# Mutating a nanobody against an archaeal DUF3795 protein

The surface covered by this nanobody was a patchwork of short helices and loops, with tryptophans and other hydrophobic side chains lying among serines and charged residues. It belonged to a DUF3795 domain-containing protein from an unclassified Candidatus Bathyarchaeota archaeon.

Target sequence: MLAVCGLDCSSCRAYIATKENDYSKMAETAKLWSRLEEEFKPEDIPCDGCHTERLHTFCRRCPVRLCAKARSVIYCGDCSEYACGKLESHWKWLSPGQGKIAKANLEEYRKK

Starting nanobody: QVQLVESGGGLVQAGGSLRLSCTASGRTSIIQYMAWFRQAPGKEREFLATVNWNTGRTYYMDSVKGRFTISRDKGKNTVYLQMDSLKPEDTAVYYCTADLDHFPFNTYWGQGTQVTVSS

Predicted structure:
């Protein structure tokens, strides 16, 4: 499942735990995502994907997802402002490899 | 939490091949992806290829597709990079990474291994 930003939701730890209805994986994910600045509990993890209503905390707050929703575009690849500064900053913030993959996925999407 | 050790670097003539290895230790059961990067002197770090640790699905940057092959052996907690048709511009320090998810605060890096391709 392609996210708004080009990430693959089907590879997301939270998405997998939700699809499997696996509380242990939700708890593990919460622990891995918890930082000194913010602690997560297993109840914060369920996510049915970027385009749905049940979203984990990072996805709920994602400025790229929120912008796309406000503009009524499904993917940033559909946006007339592709690839805006918001999207570029988001890709740079992700794990470096995953940011590159996300960009490549949207570039491929746009060729269709 | 996760430690990575690269090996297999060295000096090779242009047109030659090398196989890099990276062995993970620690909490290896929670790794989602392993990847290879490189950094040449004076250049920014370059992503090369990744493998989904659980499914084995691979992704390559166009610059190395067809010449480099990433693979993994979960039983040995090891990811490999087979590098063929090497060129002098492939000279760099090669780094292994392990991602526990898509976020940079859960990315672990090895110390790197030097690859030098002479013309």
């Amino acid at each position: 499942m392609l996210a708004v930003c080009g990430l693959d939701c089907s590879s997301c730890r939270a998405y997998i735990a939700t699809k499997e209805n696996d509380y242990s994986k939700m708890a593990e994910t919460a622990k891995l995502w918890s930082r000194l600045e913010e602690e997560f509990k297993p109840e914060d993890i369920p996510c049915d994907g970027c385009h749905t209503e049940r979203l984990h905390t990072f996805c709920r707050r994602c400025p790229v997802r929120l912008c796309a929703k406000a503009r009524s575009v499904i993917y940033c690849g559909d946006c007339s402002e592709y690839a805006c500064g918001k999207l570029e900053s988001h890709w740079k913030w992700l794990s470096p490899g995953q940011g590159k993959i996300a960009k490549a996925n949207l570039e491929e999407y746009r060729k269709k | 939490q996760v430690q990575l050790v690269e090996s297999g670097g060295g000096l090779v003539q242009a047109g030659g091949s090398l196989r890099l290895s990276c062995t993970a230790s620690g909490r290896t059961s929670i790794i989602q992806y392993m990847a290879w990067f490189r950094q040449a002197p004076g250049k920014e770090r370059e992503f090369l290829a990744t493998v989904n640790w659980n499914t084995g699905r691979t992704y390559y940057m166009d610059s190395v597709k067809g010449r480099f092959t990433i693979s993994r052996d979960k039983g040995k907690n090891t990811v490999y990079l087979q590098m063929d048709s090497l060129k002098p511009e492939d000279t760099a320090v090669y780094y292994c990474t392990a991602d526990l998810d898509h976020f940079p605060f859960n990315t672990y890096w090895g110390q790197g291994t030097q690859v030098t391709v002479s013309s």

All structures and binding outcomes here were computed predictions, not measurements. Residues were numbered sequentially along each chain, without an antibody numbering scheme. Each variant was made from, and compared with, the best design so far, called the parent.

## 1. Gln32→Leu

Gln32→Leu in CDR1 was classed as neutral for predicted affinity. Glutamine had only grazed target Ser11, Arg13 and Ile16. Leucine rested against Arg13, but binder Asp99 lost its hydrogen bond to target Ser95, perhaps an even trade.

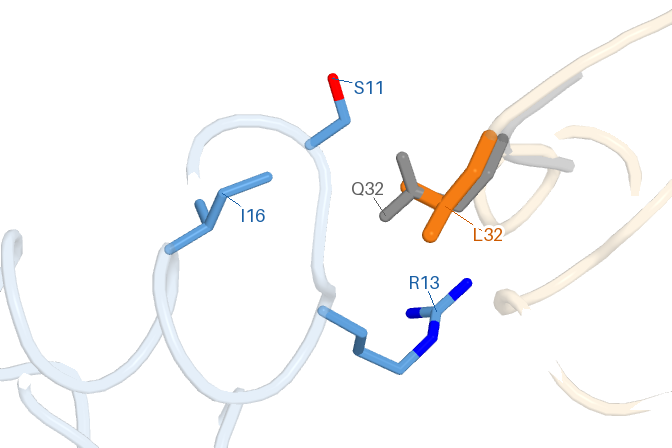
Gln32→Leu beside target Ser11, Arg13 and Ile16, with the old side chain gray, the new one orange and target residues blue. In every panel, a dashed line is a polar contact in that particular model; the description keeps to bonds found in a majority of the models.

## 2. Asp101→Ile

Modeled next was Asp101→Ile in CDR3, which appeared to impair binding severely. Aspartate had hydrogen-bonded to target Trp33, something isoleucine's hydrocarbon side chain cannot do. The variant could not be placed reliably on the target, so that explanation remained an inference.

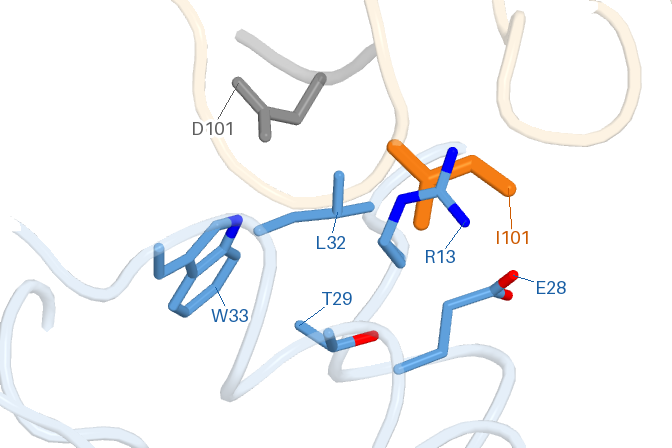
Asp101→Ile laid onto the parent's pose, near target Arg13, Glu28, Thr29, Leu32 and Trp33.

## 3. Asp99→Asn

Asp99→Asn in CDR3 was predicted to preserve the parent's affinity. Aspartate had hydrogen-bonded to target Ser95, whereas asparagine leaned against that serine and bonded to the backbone of target Pro96. Binder Asp101 also gained a salt bridge to target Arg13. The charge at position 99 seemed dispensable.

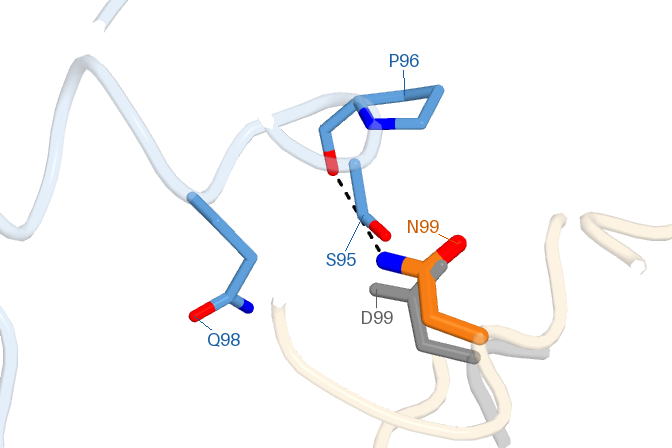
Asp99→Asn with target Ser95, Pro96 and Gln98.

## 4. Asn106→Pro

Asn106→Pro in CDR3 was classed as strongly reducing predicted affinity. Asparagine had hydrogen-bonded to the backbone of target Leu32, and no trustworthy binding pose emerged without it. Proline cannot donate a hydrogen bond and restricts the backbone, and either property could have been responsible.

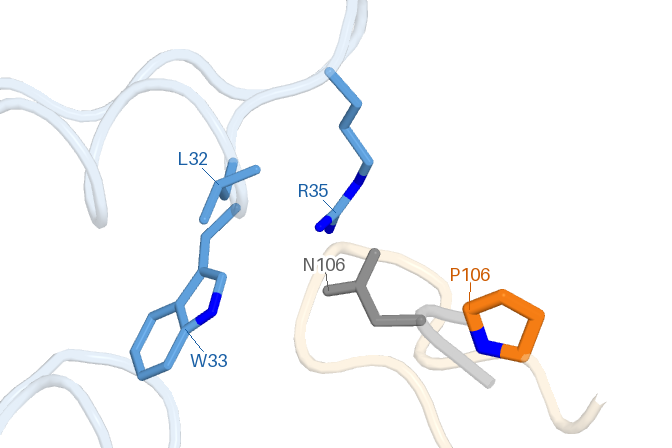
Asn106→Pro with target Leu32, Trp33 and Arg35.

## 5. Arg27→Val

With Arg27→Val in CDR1, modeled binding appeared much weaker. Arginine had formed a salt bridge with target Glu28, while short, uncharged valine found no lasting partner. The nanobody shifted, gaining some hydrophobic contacts but losing hydrogen bonds to target Arg13 and Trp33. The long, charged side chain may have helped orient it.

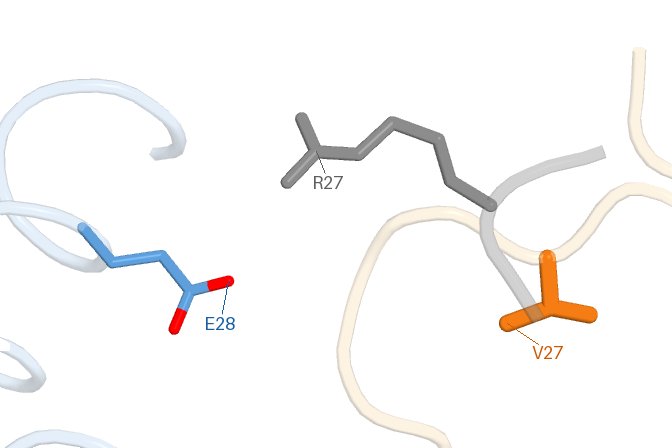
Arg27→Val with target Glu28.

## 6. Gln32→Leu and Tyr33→Phe

Together, Gln32→Leu and Tyr33→Phe in CDR1 were predicted to enhance affinity, and this variant became the parent. Leucine remained peripheral. Phenylalanine kept tyrosine's contact with target Gln98 and rested against target Ser11 instead of hydrogen-bonding to it. Binder His102 gained hydrogen bonds to target Ser11 and Ser95, while binder Asp99 lost its bond to Ser95.

Removing the hydroxyl may have freed the serine for the histidine. Since Gln32→Leu alone had been neutral, Tyr33→Phe was the likelier contributor, though the pair may have acted jointly.

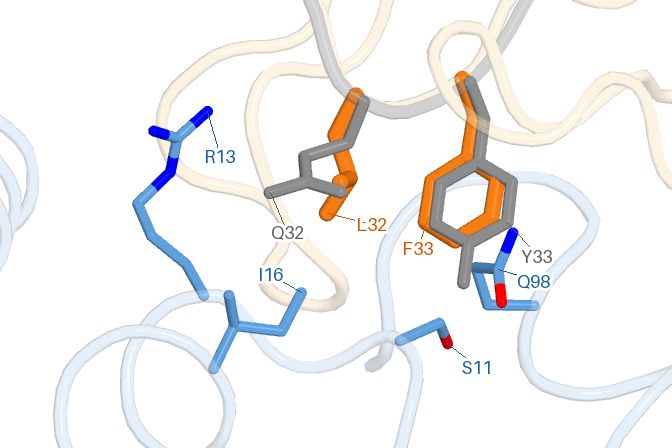
Gln32→Leu and Tyr33→Phe with target Ser11, Arg13, Ile16 and Gln98.

## 7. Phe33→Leu

Phe33→Leu was classed as lowering predicted affinity. Leucine still reached target Gln98 but no longer Ser11, and binder His102 lost some contact with target Ser11 and Ser95. New hydrogen bonds from binder Asp99 did not compensate. A broad, flat ring probably filled this space better.

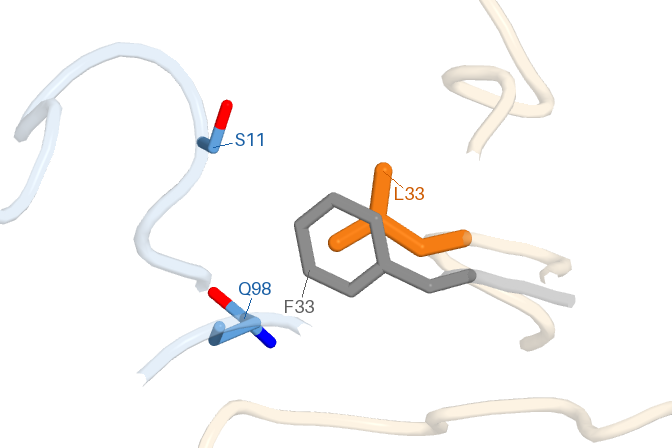
Phe33→Leu with target Ser11 and Gln98.

## 8. Thr50→Ser and Phe105→Tyr

Modeled together, Thr50→Ser in CDR2 and Phe105→Tyr in CDR3 appeared to leave binding unaffected. Serine, like threonine, only brushed target Ile101. Tyrosine retained phenylalanine's contact with target Arg35 but not with Phe58 or Trp93. Both mutations were conservative, though their separate effects were unknown.

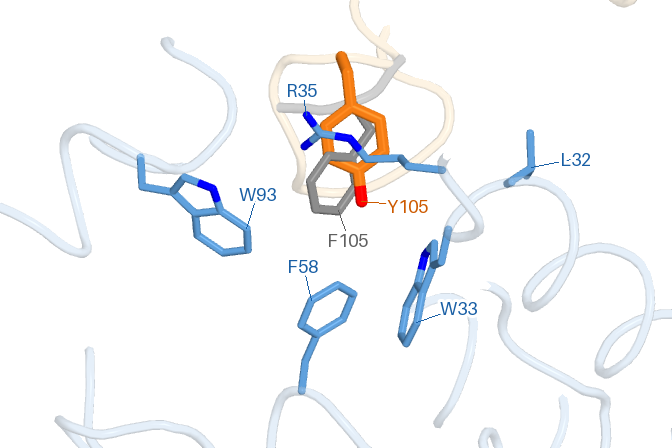
Phe105→Tyr with target Leu32, Trp33, Arg35, Phe58 and Trp93.

## 9. Leu100→Phe

Relative to the parent, Leu100→Phe in CDR3 was expected to maintain affinity. Both residues hydrogen-bonded to target Arg13 through their backbone, which plausibly explained the tolerance. The ring added contact with target Leu32, and binder Asp101 formed a salt bridge with Arg13, without evident benefit.

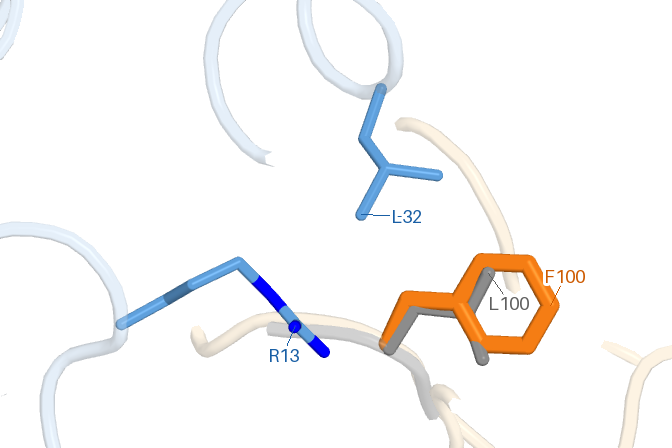
Leu100→Phe with target Arg13 and Leu32.

## 10. Phe105→Pro

The prediction for Phe105→Pro was reduced affinity. Phenylalanine had lain against target Arg35, Phe58 and Trp93, whereas proline merely skimmed Arg35 and Leu36. Tyrosine had given up the same aromatic partners without an overall penalty, so the lost Arg35 packing or a stiffer loop was the likelier cause.

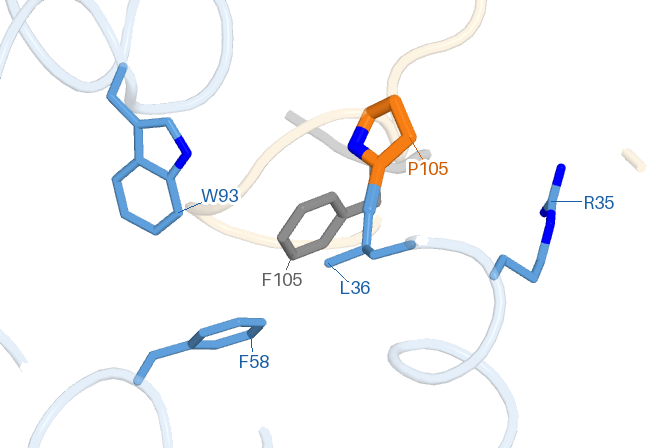
Phe105→Pro with target Arg35, Leu36, Phe58 and Trp93.

## 11. His102→Lys

His102→Lys in CDR3 appeared to damage modeled binding badly. Histidine had nestled among target Leu7, Ser11, Cys12 and Gln98, hydrogen-bonding to Ser11 and Ser95. The lysine variant gave no dependable pose. A long, charged chain was presumably a poor substitute for a compact polar ring in such close quarters.

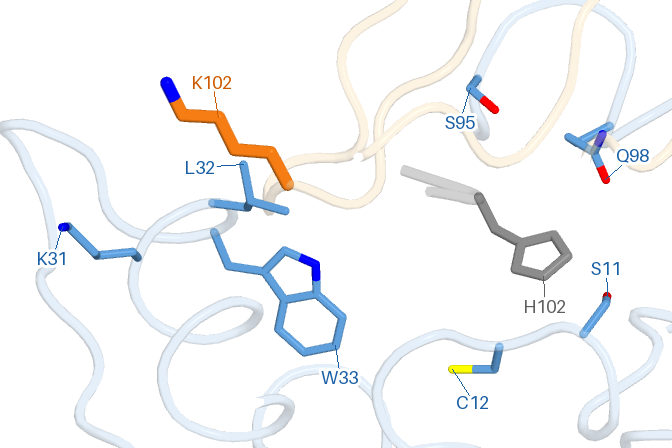
His102→Lys laid onto the parent's pose, near target Ser11, Cys12, Lys31, Leu32, Trp33, Ser95 and Gln98.

## 12. Leu32→Asp and Phe33→His

Leu32→Asp with Phe33→His was predicted to weaken affinity. Aspartate only grazed target Ser11 and formed no salt bridge with nearby Arg13. Histidine made faint contact with target Gln98 and lost phenylalanine's packing against Ser11. The more polar pair seemed to fit loosely, but neither mutation could be blamed individually.

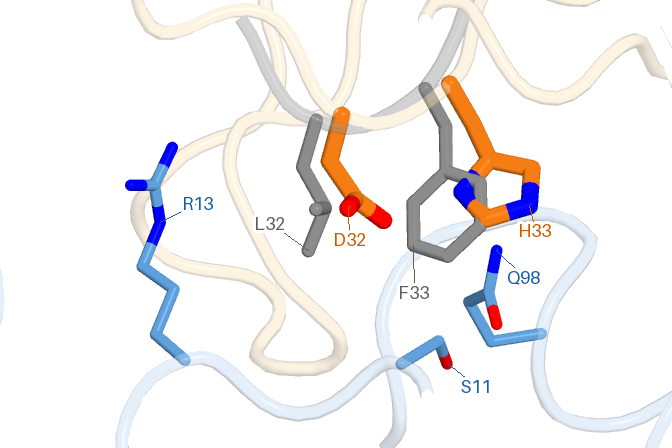
Leu32→Asp and Phe33→His with target Ser11, Arg13 and Gln98.

## 13. Thr107→Val

Thr107→Val in CDR3 fell in the neutral class for predicted affinity. The two similarly shaped side chains both sat against target Pro96, suggesting that the hydroxyl was unnecessary. Binder His102 lost its hydrogen bond to target Ser11 at no apparent cost.

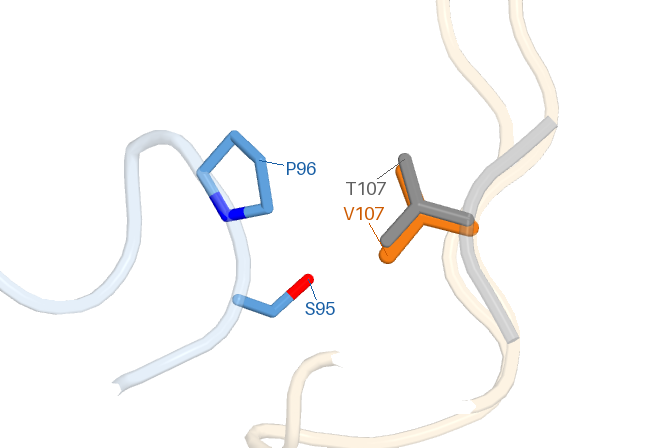
Thr107→Val with target Ser95 and Pro96.

## 14. Asp101→Trp

When Asp101→Trp was modeled, binding appeared greatly impaired. Tryptophan pressed against target Trp33 and Phe58 but lacked aspartate's hydrogen bond to Trp33. Binder Leu100 lost its bond to target Arg13, and binder Phe103 its contact with Trp33. Together with the isoleucine result, this suggested that hydrophobic bulk could not replace a small hydrogen-bond acceptor here.

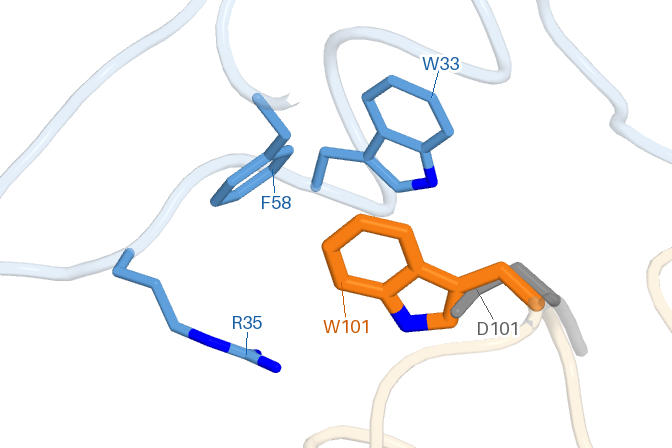
Asp101→Trp with target Trp33, Arg35 and Phe58.

## 15. Leu100→Val

Leu100→Val was predicted to retain the parent's affinity. The backbone hydrogen bond to target Arg13 survived, and binder Asp99 regained its bond to target Ser95. As with phenylalanine, swapping one hydrophobic side chain for another made little difference.

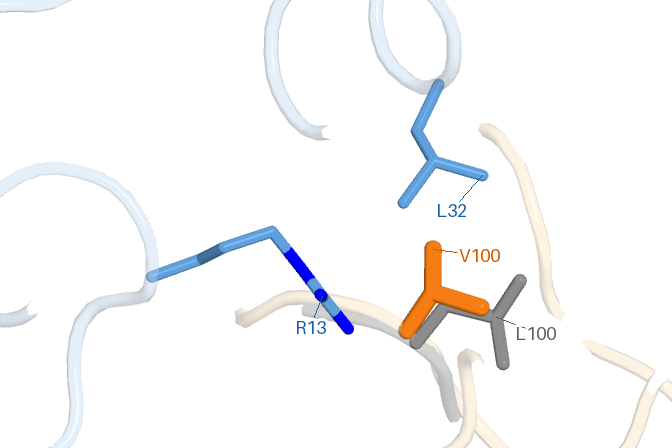
Leu100→Val with target Arg13 and Leu32.

## 16. Phe103→His

Phe103→His in CDR3 was classed as diminishing predicted affinity. Phenylalanine had sat among target Trp33, His56, Phe58 and Trp93, and histidine kept all but His56. Its smaller, more polar ring was probably less suited to this aromatic cluster, where it gained no hydrogen bond to offset shedding water.

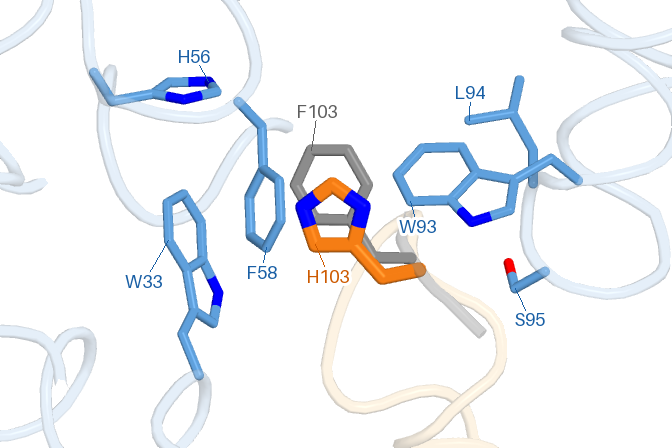
Phe103→His with target Trp33, His56, Phe58, Trp93, Leu94 and Ser95.

## 17. Leu32→Thr and His102→Arg

The combination of Leu32→Thr and His102→Arg appeared to weaken modeled binding drastically, leaving no credible pose. Leucine had been marginal, while histidine had been tightly engaged with target Ser11, Ser95 and their neighbors. The lysine result cast suspicion on arginine, another long cation, although the mutations were not separated.

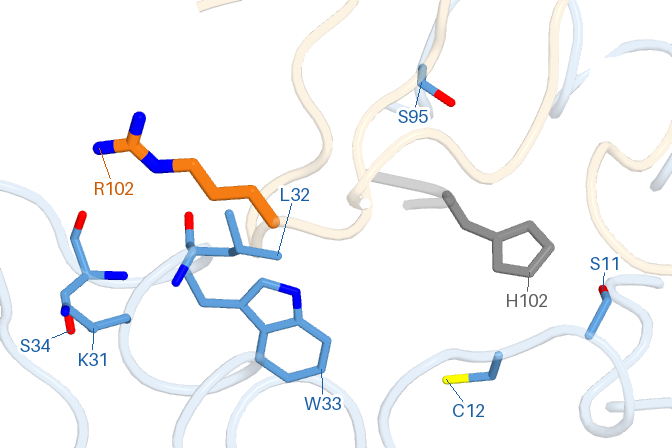
His102→Arg laid onto the parent's pose, near target Ser11, Cys12, Lys31, Leu32, Trp33, Ser34 and Ser95.

## 18. Thr50→Val

Compared with the parent, Thr50→Val was predicted to reduce affinity. Valine met target Ile101 more fully than threonine had, but framework Phe47 of the binder lost contact with that isoleucine. Threonine's hydroxyl, shared by the serine tried earlier, may have been useful, but the contacts did not clearly explain the decline.

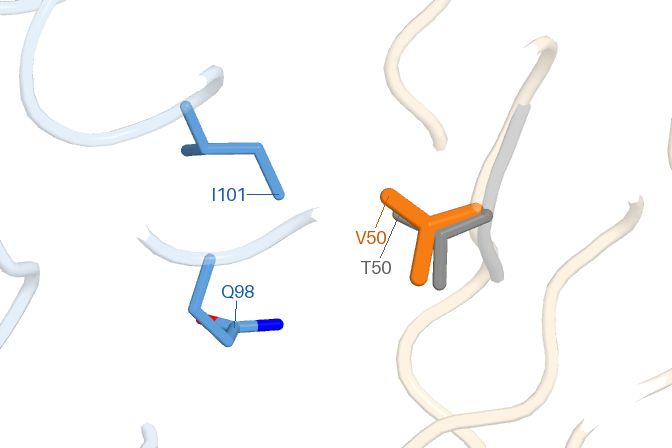
Thr50→Val with target Gln98 and Ile101.

## 19. Leu100→Ala

Leu100→Ala was classed as enhancing predicted affinity and was carried forward. Alanine kept the backbone hydrogen bond to target Arg13. Binder Asp101 gained a salt bridge to Arg13 and closer contact with target Trp33, while binder Asp99 bonded to target Ser95. A minimal side chain may have let the loop settle, but each of these contacts had also appeared in neutral variants, so they explained the gain only partly.

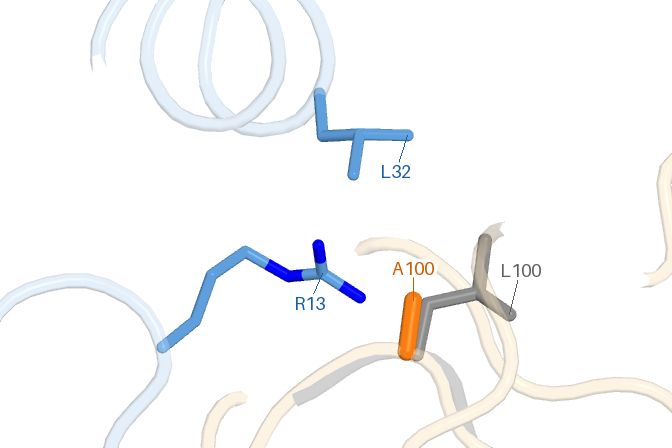
Leu100→Ala with target Arg13 and Leu32.

## The resulting design

The best design carried Gln32→Leu, Tyr33→Phe and Leu100→Ala. Its interface was modeled with confidence, and it was predicted to bind better than the starting nanobody.

Final sequence: QVQLVESGGGLVQAGGSLRLSCTASGRTSIILFMAWFRQAPGKEREFLATVNWNTGRTYYMDSVKGRFTISRDKGKNTVYLQMDSLKPEDTAVYYCTADADHFPFNTYWGQGTQVTVSS

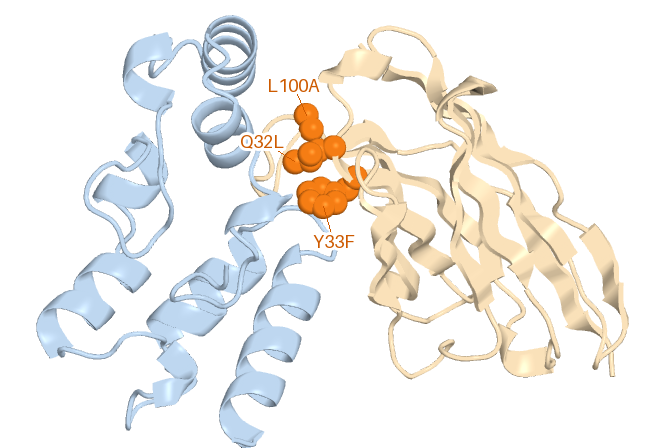
The final complex, with the target pale blue, the binder pale orange and side chains that differ from the start as orange spheres.

## What the predictions favored

CDR3 carried most of the interface. The predictions favored a small acidic residue at binder position 101, facing target Arg13 and Trp33, and histidine at 102, beside target Ser11 and Ser95. They also favored phenylalanine at 103 in the target's aromatic cluster, an aromatic ring at 105 against target Arg35, and asparagine at 106 for the backbone of target Leu32. Position 100 bound through its backbone and did best as alanine, while 99 and 107 accepted conservative mutations.

Outside CDR3, the models preferred phenylalanine at binder position 33, against target Ser11 and Gln98, and a small hydroxyl-bearing residue at 50. Arginine at 27 was preferred to valine, although its salt bridge was not evident in the final model. The changes to avoid were hydrophobic replacements at 101, long cations at 102, proline at 105 or 106, and smaller side chains at 33 or 103.